# Minibinder design against a PRORP pentacotripeptide-repeat region

The target is the pentacotripeptide-repeat region of a PRORP domain-containing protein from Amygdaloideae. The site is a largely helical surface that mixes hydrophobic and polar side chains, with a loop along one edge.

Target sequence: MSRNHTEFDQFLRKQKEGITPNLYTLISISKAVGKLGDLDKSKIVHSYASELGMESSVLVGTALIDMYAKCKSLSDARSVFDLNFTSCKTNPPWNAMISGYSQCGHNQEALELFVRMCANNIKPDKYTYCSVFNAIAALKCLHLGKEIHWMVLKSGIEMKVTSVSNAYAKCELLEDVQKVFEG

Starting minibinder, 69 residues: MSEESKKKLKVIAAAILAIIKNQNEDGEVKISEEKLAKLKEEIYEDLEKSKDLDEVYEEFIEKLKKAIN

Backbone model:
Amino acid sequence: MSRNHTEFDQFLRKQKEGITPNLYTLISISKAVGKLGDLDKSKIVHSYASELGMESSVLVGTALIDMYAKCKSLSDARSVFDLNFTSCKTNPPWNAMISGYSQCGHNQEALELFVRMCANNIKPDKYTYCSVFNAIAALKCLHLGKEIHWMVLKSGIEMKVTSVSNAYAKCELLEDVQKVFEG
Amino acid sequence: MSEESKKKLKVIAAAILAIIKNQNEDGEVKISEEKLAKLKEEIYEDLEKSKDLDEVYEEFIEKLKKAIN
Repeated sequence: MSRNHTEFDQFLRKQKEGITPNLYTLISISKAVGKLGDLDKSKIVHSYASELGMESSVLVGTALIDMYAKCKSLSDARSVFDLNFTSCKTNPPWNAMISGYSQCGHNQEALELFVRMCANNIKPDKYTYCSVFNAIAALKCLHLGKEIHWMVLKSGIEMKVTSVSNAYAKCELLEDVQKVFEG
Repeated sequence: MSEESKKKLKVIAAAILAIIKNQNEDGEVKISEEKLAKLKEEIYEDLEKSKDLDEVYEEFIEKLKKAIN
């Protein structure tokens, strides 16, 4: 029995005892349930967040989007995003939805949402570009991979080493491009 | 060439242009708004009508590289 199953059972027991979850409890349980990839448990967590009026919180809503993406239910993730965050001017819900698309192999949708993010004057950050770079790399466009990598380096945006390593592992062509620009 | 391939390339081009626009607004790249609009128009038209999508994309990338100072 995993720690995440135990954490969900404890959460559920506390709710049946009438203990109201706070915002941080909802974020924590969303992460645990997302790691399980269990859509039924995810809907239960979402239901509690919605009943408490916390679904529209940037922190809780972002956690719900990520939870659903890890369950590979992009329709549920997108529903949370569309209901609560299309007018949101902060990065986390946008990044979670774009990352969800990219990680699930819906690379065109990730790029479409990124373009929409920029059109709404929401400034991309390093987490945004990491997801965008992964999506372009997965579409296996060598010429675009070289130009995108160069443009990211010129912008001076720092990328986390783990995210960059994962991107290059997914596309061998971008590994070659990185060596050229580093050399 | 398939409609799906054209849609895919249009989305990638749109993403590249959005990255350049953000870099221009930050002062990291220098390109006129008129040139950006022209490049966007040209690539969308060429992708719709061209029989050689790779050639269209190579020209787009070269024009973009020349436009960035």

The binder initially meets the site through helix 1, with further contacts from helix 3. All structures and outcomes here come from computational prediction of the interface, not from measurement. Mutations are in the binder, and each mutant is compared with the template, the best design up to that point.

## 1. A14L+N22F+K65R

In helix 1, Ala14 touches target Val115 and Asn22 touches target Pro124. In helix 3, Lys65 forms a salt bridge with target Glu147. Applied to the starting design, these mutations are predicted to favor binding, and the mutant becomes the template.

Leu14 stays on Val115, while Arg65 keeps the salt bridge and reaches target Met151. Phe22 spreads across target Cys118 and the loop from Asn121 to Pro124. The ring plausibly buries more surface than the small amide, though its contribution is not isolated.

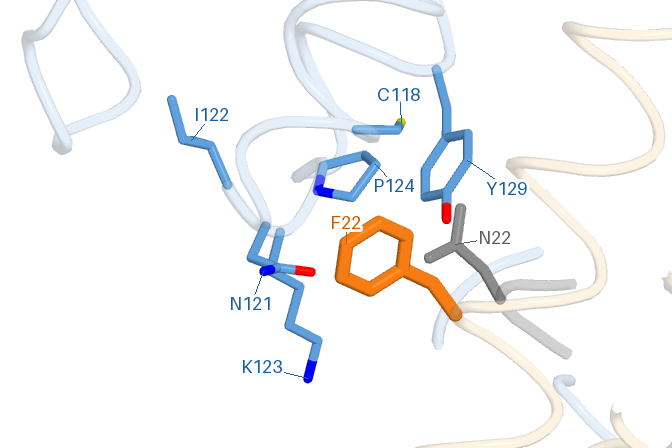
N22F beside target Cys118, Asn121 to Pro124 and Tyr129, with the old side chain gray, the new one orange and target residues blue. The close-ups each come from a single predicted structure, whose polar contacts are dashed; the text counts only contacts that most of the models share.

## 2. I16F+I61F

Binder Ile16 rests on target Leu144 and Ile148, and Ile61, in helix 3, on target Glu147. Once both become phenylalanine, the design is predicted to bind more weakly.

Phe16 trades its partners for target Ile136, Glu147 and Met151, while Phe61 stays on Glu147. Although contacts appear with target Trp150 and Lys154, the rigid rings may fit less well than the branched chains they replace.

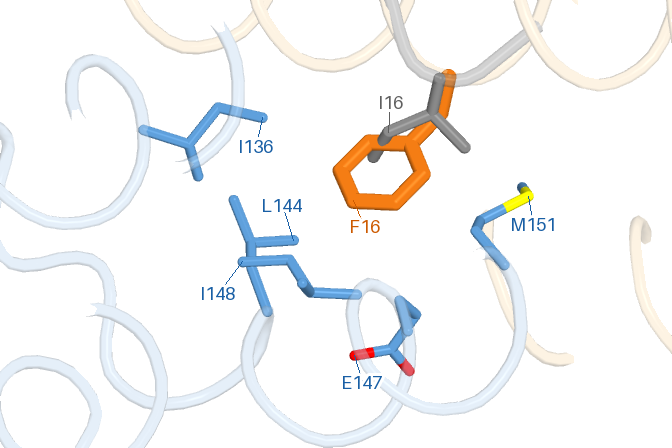
I16F with target Ile136, Leu144, Glu147, Ile148 and Met151.

## 3. K8S+K21R

Binder Lys8 lies against target Leu139, and Lys21 only grazes target Asn121. The prediction for this pair is an improvement on the template, and both mutations are carried forward.

The binder shifts position. Ser8 hydrogen-bonds to target Gln108 and His143, Arg21 hydrogen-bonds to Asn121, and binder Lys7 and Val11 now reach Gln108. A small hydroxyl may let helix 1 settle closer, while arginine anchors it farther along.

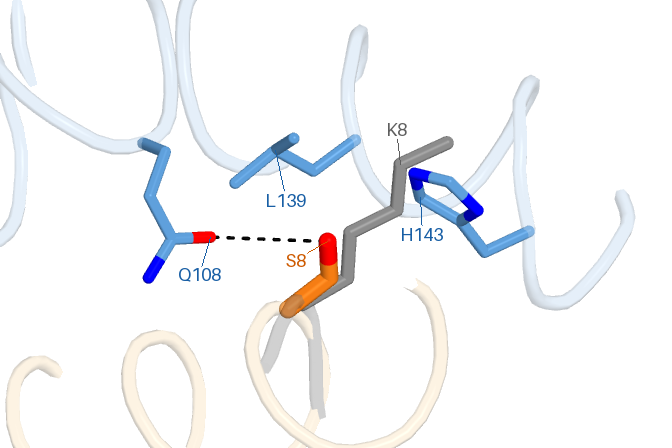
K8S with target Gln108, Leu139 and His143, the old binder overlaid on the new pose.

## 4. K7R+V11I

Binder Lys7 contacts target Gln108, including through a backbone hydrogen bond, and Val11 sits against target Gln108, Leu111 and Glu112. Set against the template, the mutant is essentially indistinguishable in predicted binding and is not kept.

Arg7 repeats the lysine's contacts, and Ile11 additionally reaches target Val115. The extra carbon seems to be accommodated without clear benefit.

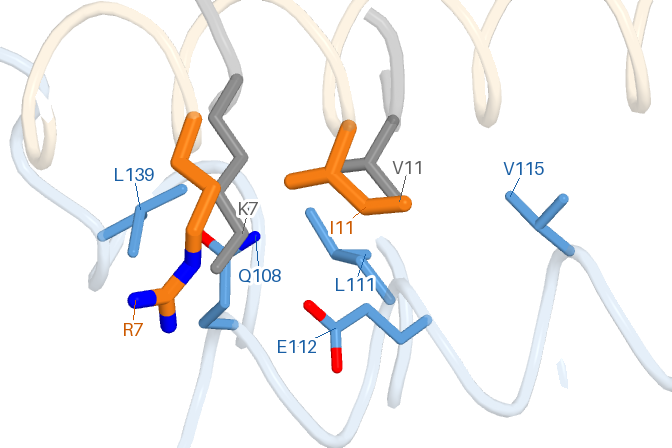
V11I and K7R with target Gln108, Leu111, Glu112, Val115 and Leu139.

## 5. L14I+A15Q

Binder Leu14 covers target Val115, and neighboring Ala15 faces target Phe114. Applied to the template, the pair strongly disfavors predicted binding.

The mutant cannot be placed reliably, so its contacts are unknown. Glutamine may be too long and polar for the space beside Phe114, though isoleucine's branching near the backbone could also matter.

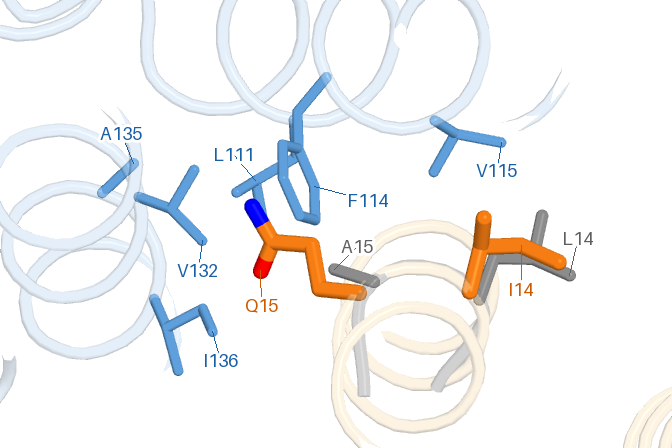
A15Q and L14I overlaid on the template's pose, near target Leu111, Phe114, Val115 and Ile136.

## 6. E4R+K7R+A15I

Binder Glu4 brushes target His143, Lys7 contacts target Gln108, and Ala15 meets target Phe114. With these mutations introduced, the design becomes a much weaker binder in the prediction.

No dependable binding geometry emerges. K7R is tolerated in mutant 4, which directs suspicion to the other mutations. Since polar and hydrophobic replacements of Ala15 both accompany large losses, size is a plausible problem there.

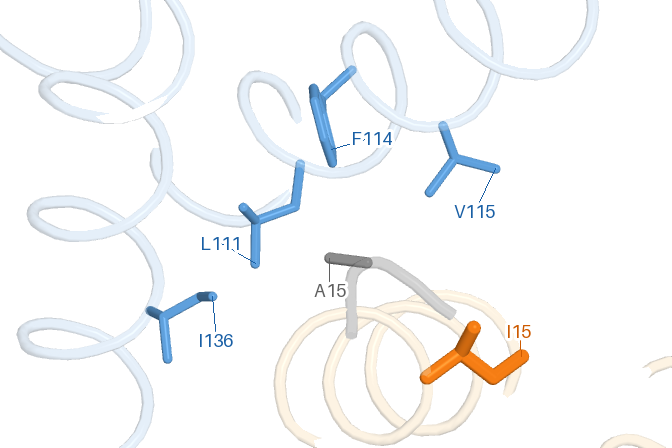
A15I overlaid on the template's pose, near target Leu111, Phe114, Val115 and Ile136.

## 7. I16K+R21G

Binder Ile16 now has no consistent target partner, while Arg21 hydrogen-bonds to target Asn121. The computed result is a large regression from the template.

The placement is uncertain. Glycine cannot make the side-chain hydrogen bond and tends to destabilize helices, while Lys16 puts charge in a hydrophobic stretch. Either could be responsible.

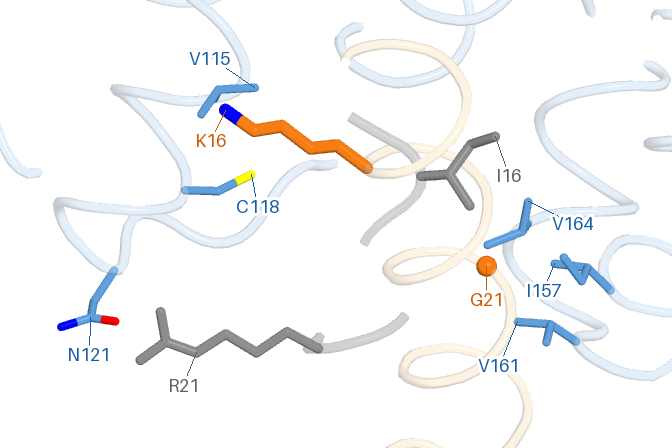
R21G and I16K overlaid on the template's pose, near target Val115, Cys118, Asn121 and Ile157.

## 8. F22W+E58D+I61F

Binder Phe22 covers target Cys118 and Asn121 to Pro124. In helix 3, Glu58 has no regular partner and Ile61 skims target Met151. Compared with the template, the mutant's predicted binding is inferior.

Trp22 touches the same residues as phenylalanine, Asp58 remains unengaged, and Phe61 skims target Ile157. The contacts do not explain the loss, although I61F also appears in unfavorable mutant 2.

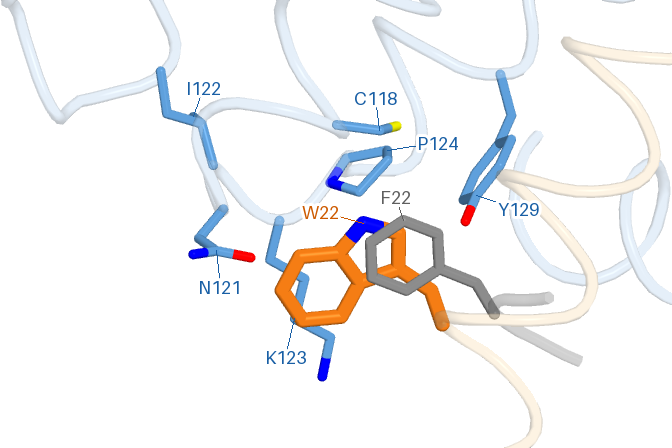
F22W with target Cys118, Asn121 to Pro124 and Tyr129.

## 9. I19F+R21N+Y57L

Binder Ile19 nestles against target Phe114, Tyr129 and Phe133, Arg21 bonds to target Asn121, and Tyr57 lightly touches target Lys140 and Ile148. Applied together, these mutations are predicted to disfavor binding sharply.

The model finds no reliable arrangement. Phe19 may crowd the aromatic cluster, and Asn21 may be too short to replace arginine, but these effects cannot be separated from Y57L.

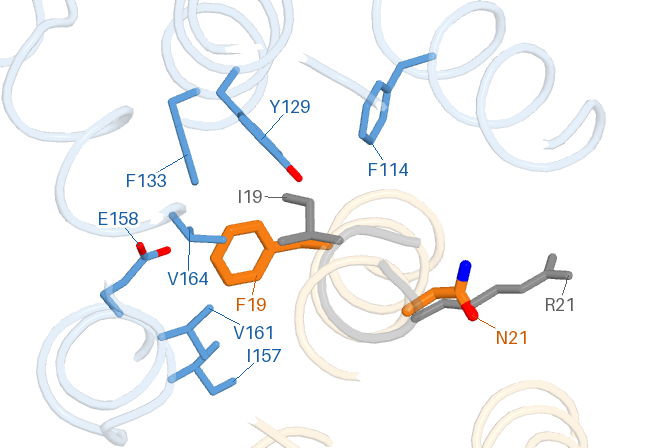
I19F and R21N overlaid on the template's pose, near target Phe114, Tyr129 and Phe133.

## 10. V11I+I19T+R21F

Binder Val11 contacts target Gln108, Leu111 and Glu112, Ile19 meets the aromatic cluster, and Arg21 bonds to target Asn121. Once all are replaced, the design is expected to bind far more weakly.

Its position on the target is unresolved. V11I is tolerated in mutant 4, so likelier causes are threonine's smaller, polar side chain among the aromatics and phenylalanine's inability to replace arginine's hydrogen bond.

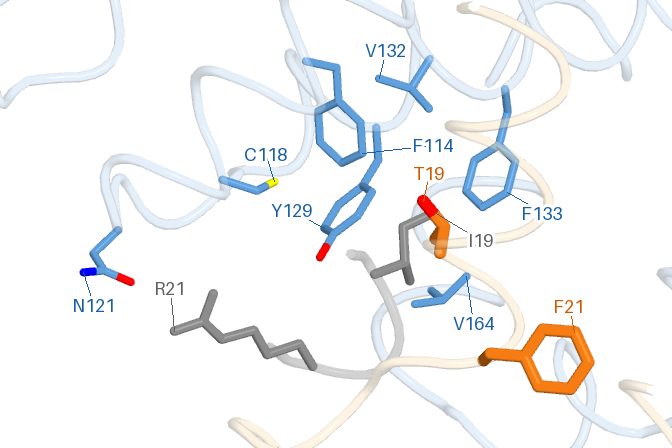
I19T and R21F overlaid on the template's pose, near target Phe114, Asn121, Tyr129 and Phe133.

## 11. R21V+R65H

Binder Arg21 bonds to target Asn121, whereas Arg65 no longer holds a lasting target contact. For this pair, the prediction is a steep regression from the template.

No trustworthy complex is obtained. With Arg65 unengaged, losing Arg21 is the likelier cause, though it is not tested alone.

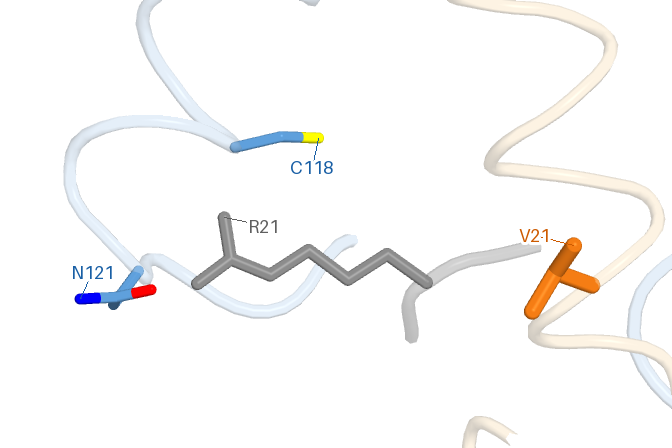
R21V overlaid on the template's pose, near target Cys118 and Asn121.

## 12. K7R+I20V

Binder Lys7 contacts target Gln108, and Ile20 just reaches target Ile157. Set against the template, this mutant is superior in predicted binding and replaces it.

Arg7 keeps the Gln108 contacts and adds a salt bridge to target Glu112, while Val20 has no persistent partner. The charge pairing is an appealing explanation, but K7R gives neither that bridge nor a gain in mutant 4, so the neighboring changes may matter.

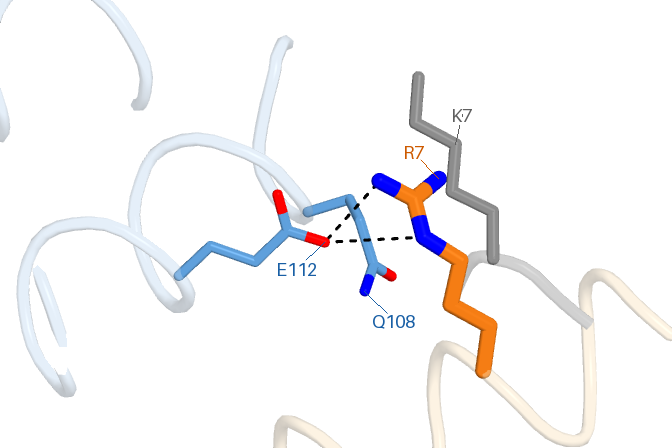
K7R with target Gln108 and Glu112.

## 13. V56A+I61L

Binder Val56 and Ile61, both in helix 3, make no sustained contact with the target. Applied to the template, the pair is computed to disfavor binding.

Neither replacement engages the target, so the contacts offer no explanation. Altered packing within the binder is one possibility.

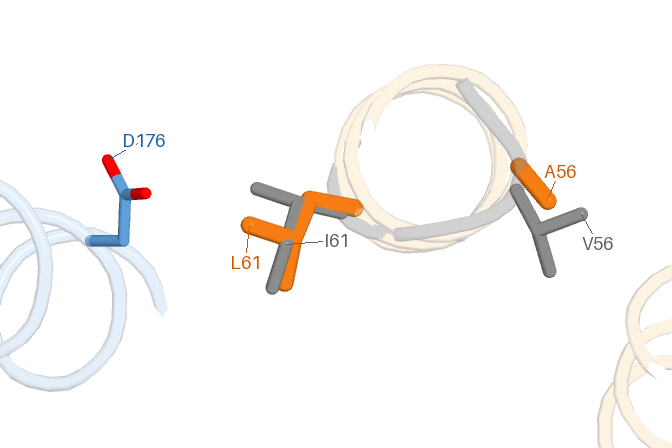
I61L and V56A with target Asp176.

## 14. R7A+A18V+R21K

Binder Arg7 engages target Gln108 and Glu112, and Ala18 rests on target Cys118. Arg21 now hydrogen-bonds to both Asn121 and the Cys118 backbone. Once these mutations are introduced, predicted binding becomes much weaker.

The binder moves, and although Val18 adds target Phe114, Ala7 only grazes Gln108 and Lys21 finds no stable partner. Binder Ser8 and Val11 lose Gln108, and Phe22 loses Asn121. Lost polar anchors and extra bulk at position 18 could both contribute; positive charge alone does not preserve the contacts at position 21.

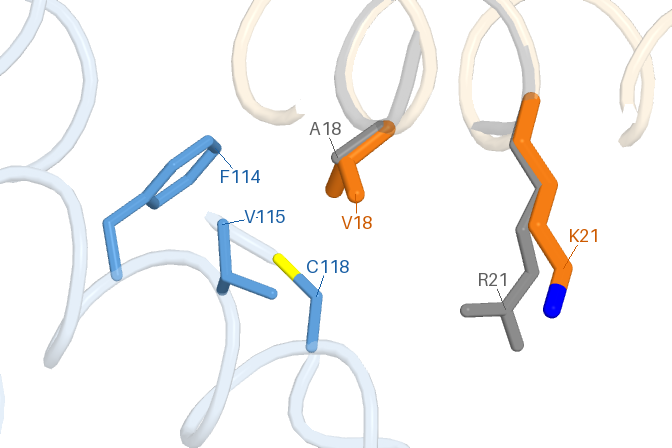
A18V and R21K with target Phe114, Val115 and Cys118, the old binder overlaid on the new pose.

## 15. S5N+L14M+R21L

Binder Ser5 hydrogen-bonds to target His143, Leu14 covers target Val115, and Arg21 bonds to target Cys118 and Asn121. The modelled outcome is a large regression from the template.

The mutant has no well-defined placement. Leucine cannot supply arginine's hydrogen bonds, which fits the other losses at position 21, but Asn5 and Met14 may share responsibility.

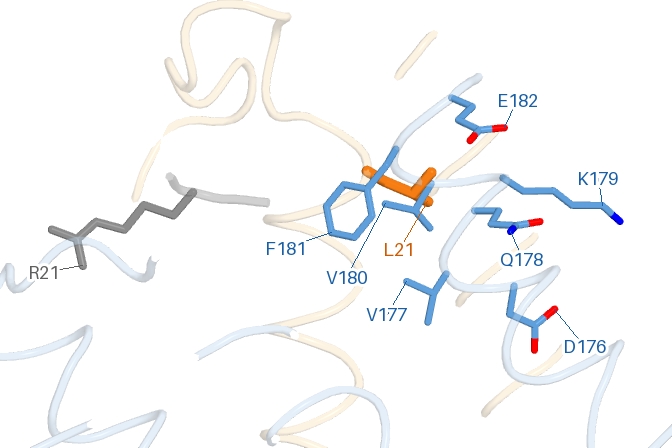
R21L overlaid on the template's pose, with target Asp176 to Glu182.

## What the target wants

The best design is mutant 12, which carries K7R+K8S+A14L+I20V+K21R+N22F+K65R. It is predicted to bind far better than the start, with a confidently modelled interface.

Final sequence: MSEESKRSLKVIALAILAIVRFQNEDGEVKISEEKLAKLKEEIYEDLEKSKDLDEVYEEFIEKLRKAIN

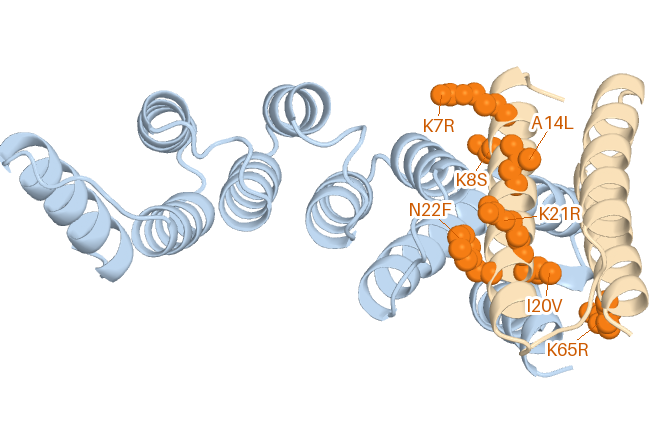
The final complex, with the target pale blue, the binder pale orange and side chains that differ from the start as orange spheres.

The predictions favor an interface carried by helix 1, with a hydrophobic middle and polar anchors at both ends. At one end, binder Ser5 and Ser8 hydrogen-bond to target His143, while Ser8 and Arg7 engage Gln108 and Arg7 pairs with Glu112. At the other, binder Arg21 bonds to Cys118 and Asn121, Phe22 covers the loop, and Asp26 pairs with Lys123.

Between them, the favored binder residues are aliphatic: Val11 on target Leu111, Ile12 on Leu139, Leu14 on Val115, and Ile19 on Phe114 and Tyr129. Small alanines at 15 and 18 face Phe114 and Cys118. From helix 3, Tyr57 adds contact with target Lys140 and Leu144.

The predictions argue against enlarging Ala15 or Ala18, making position 19 aromatic or polar, placing phenylalanine at 61 and, most consistently, replacing Arg21. Each preference is an inference from mutations made in combination.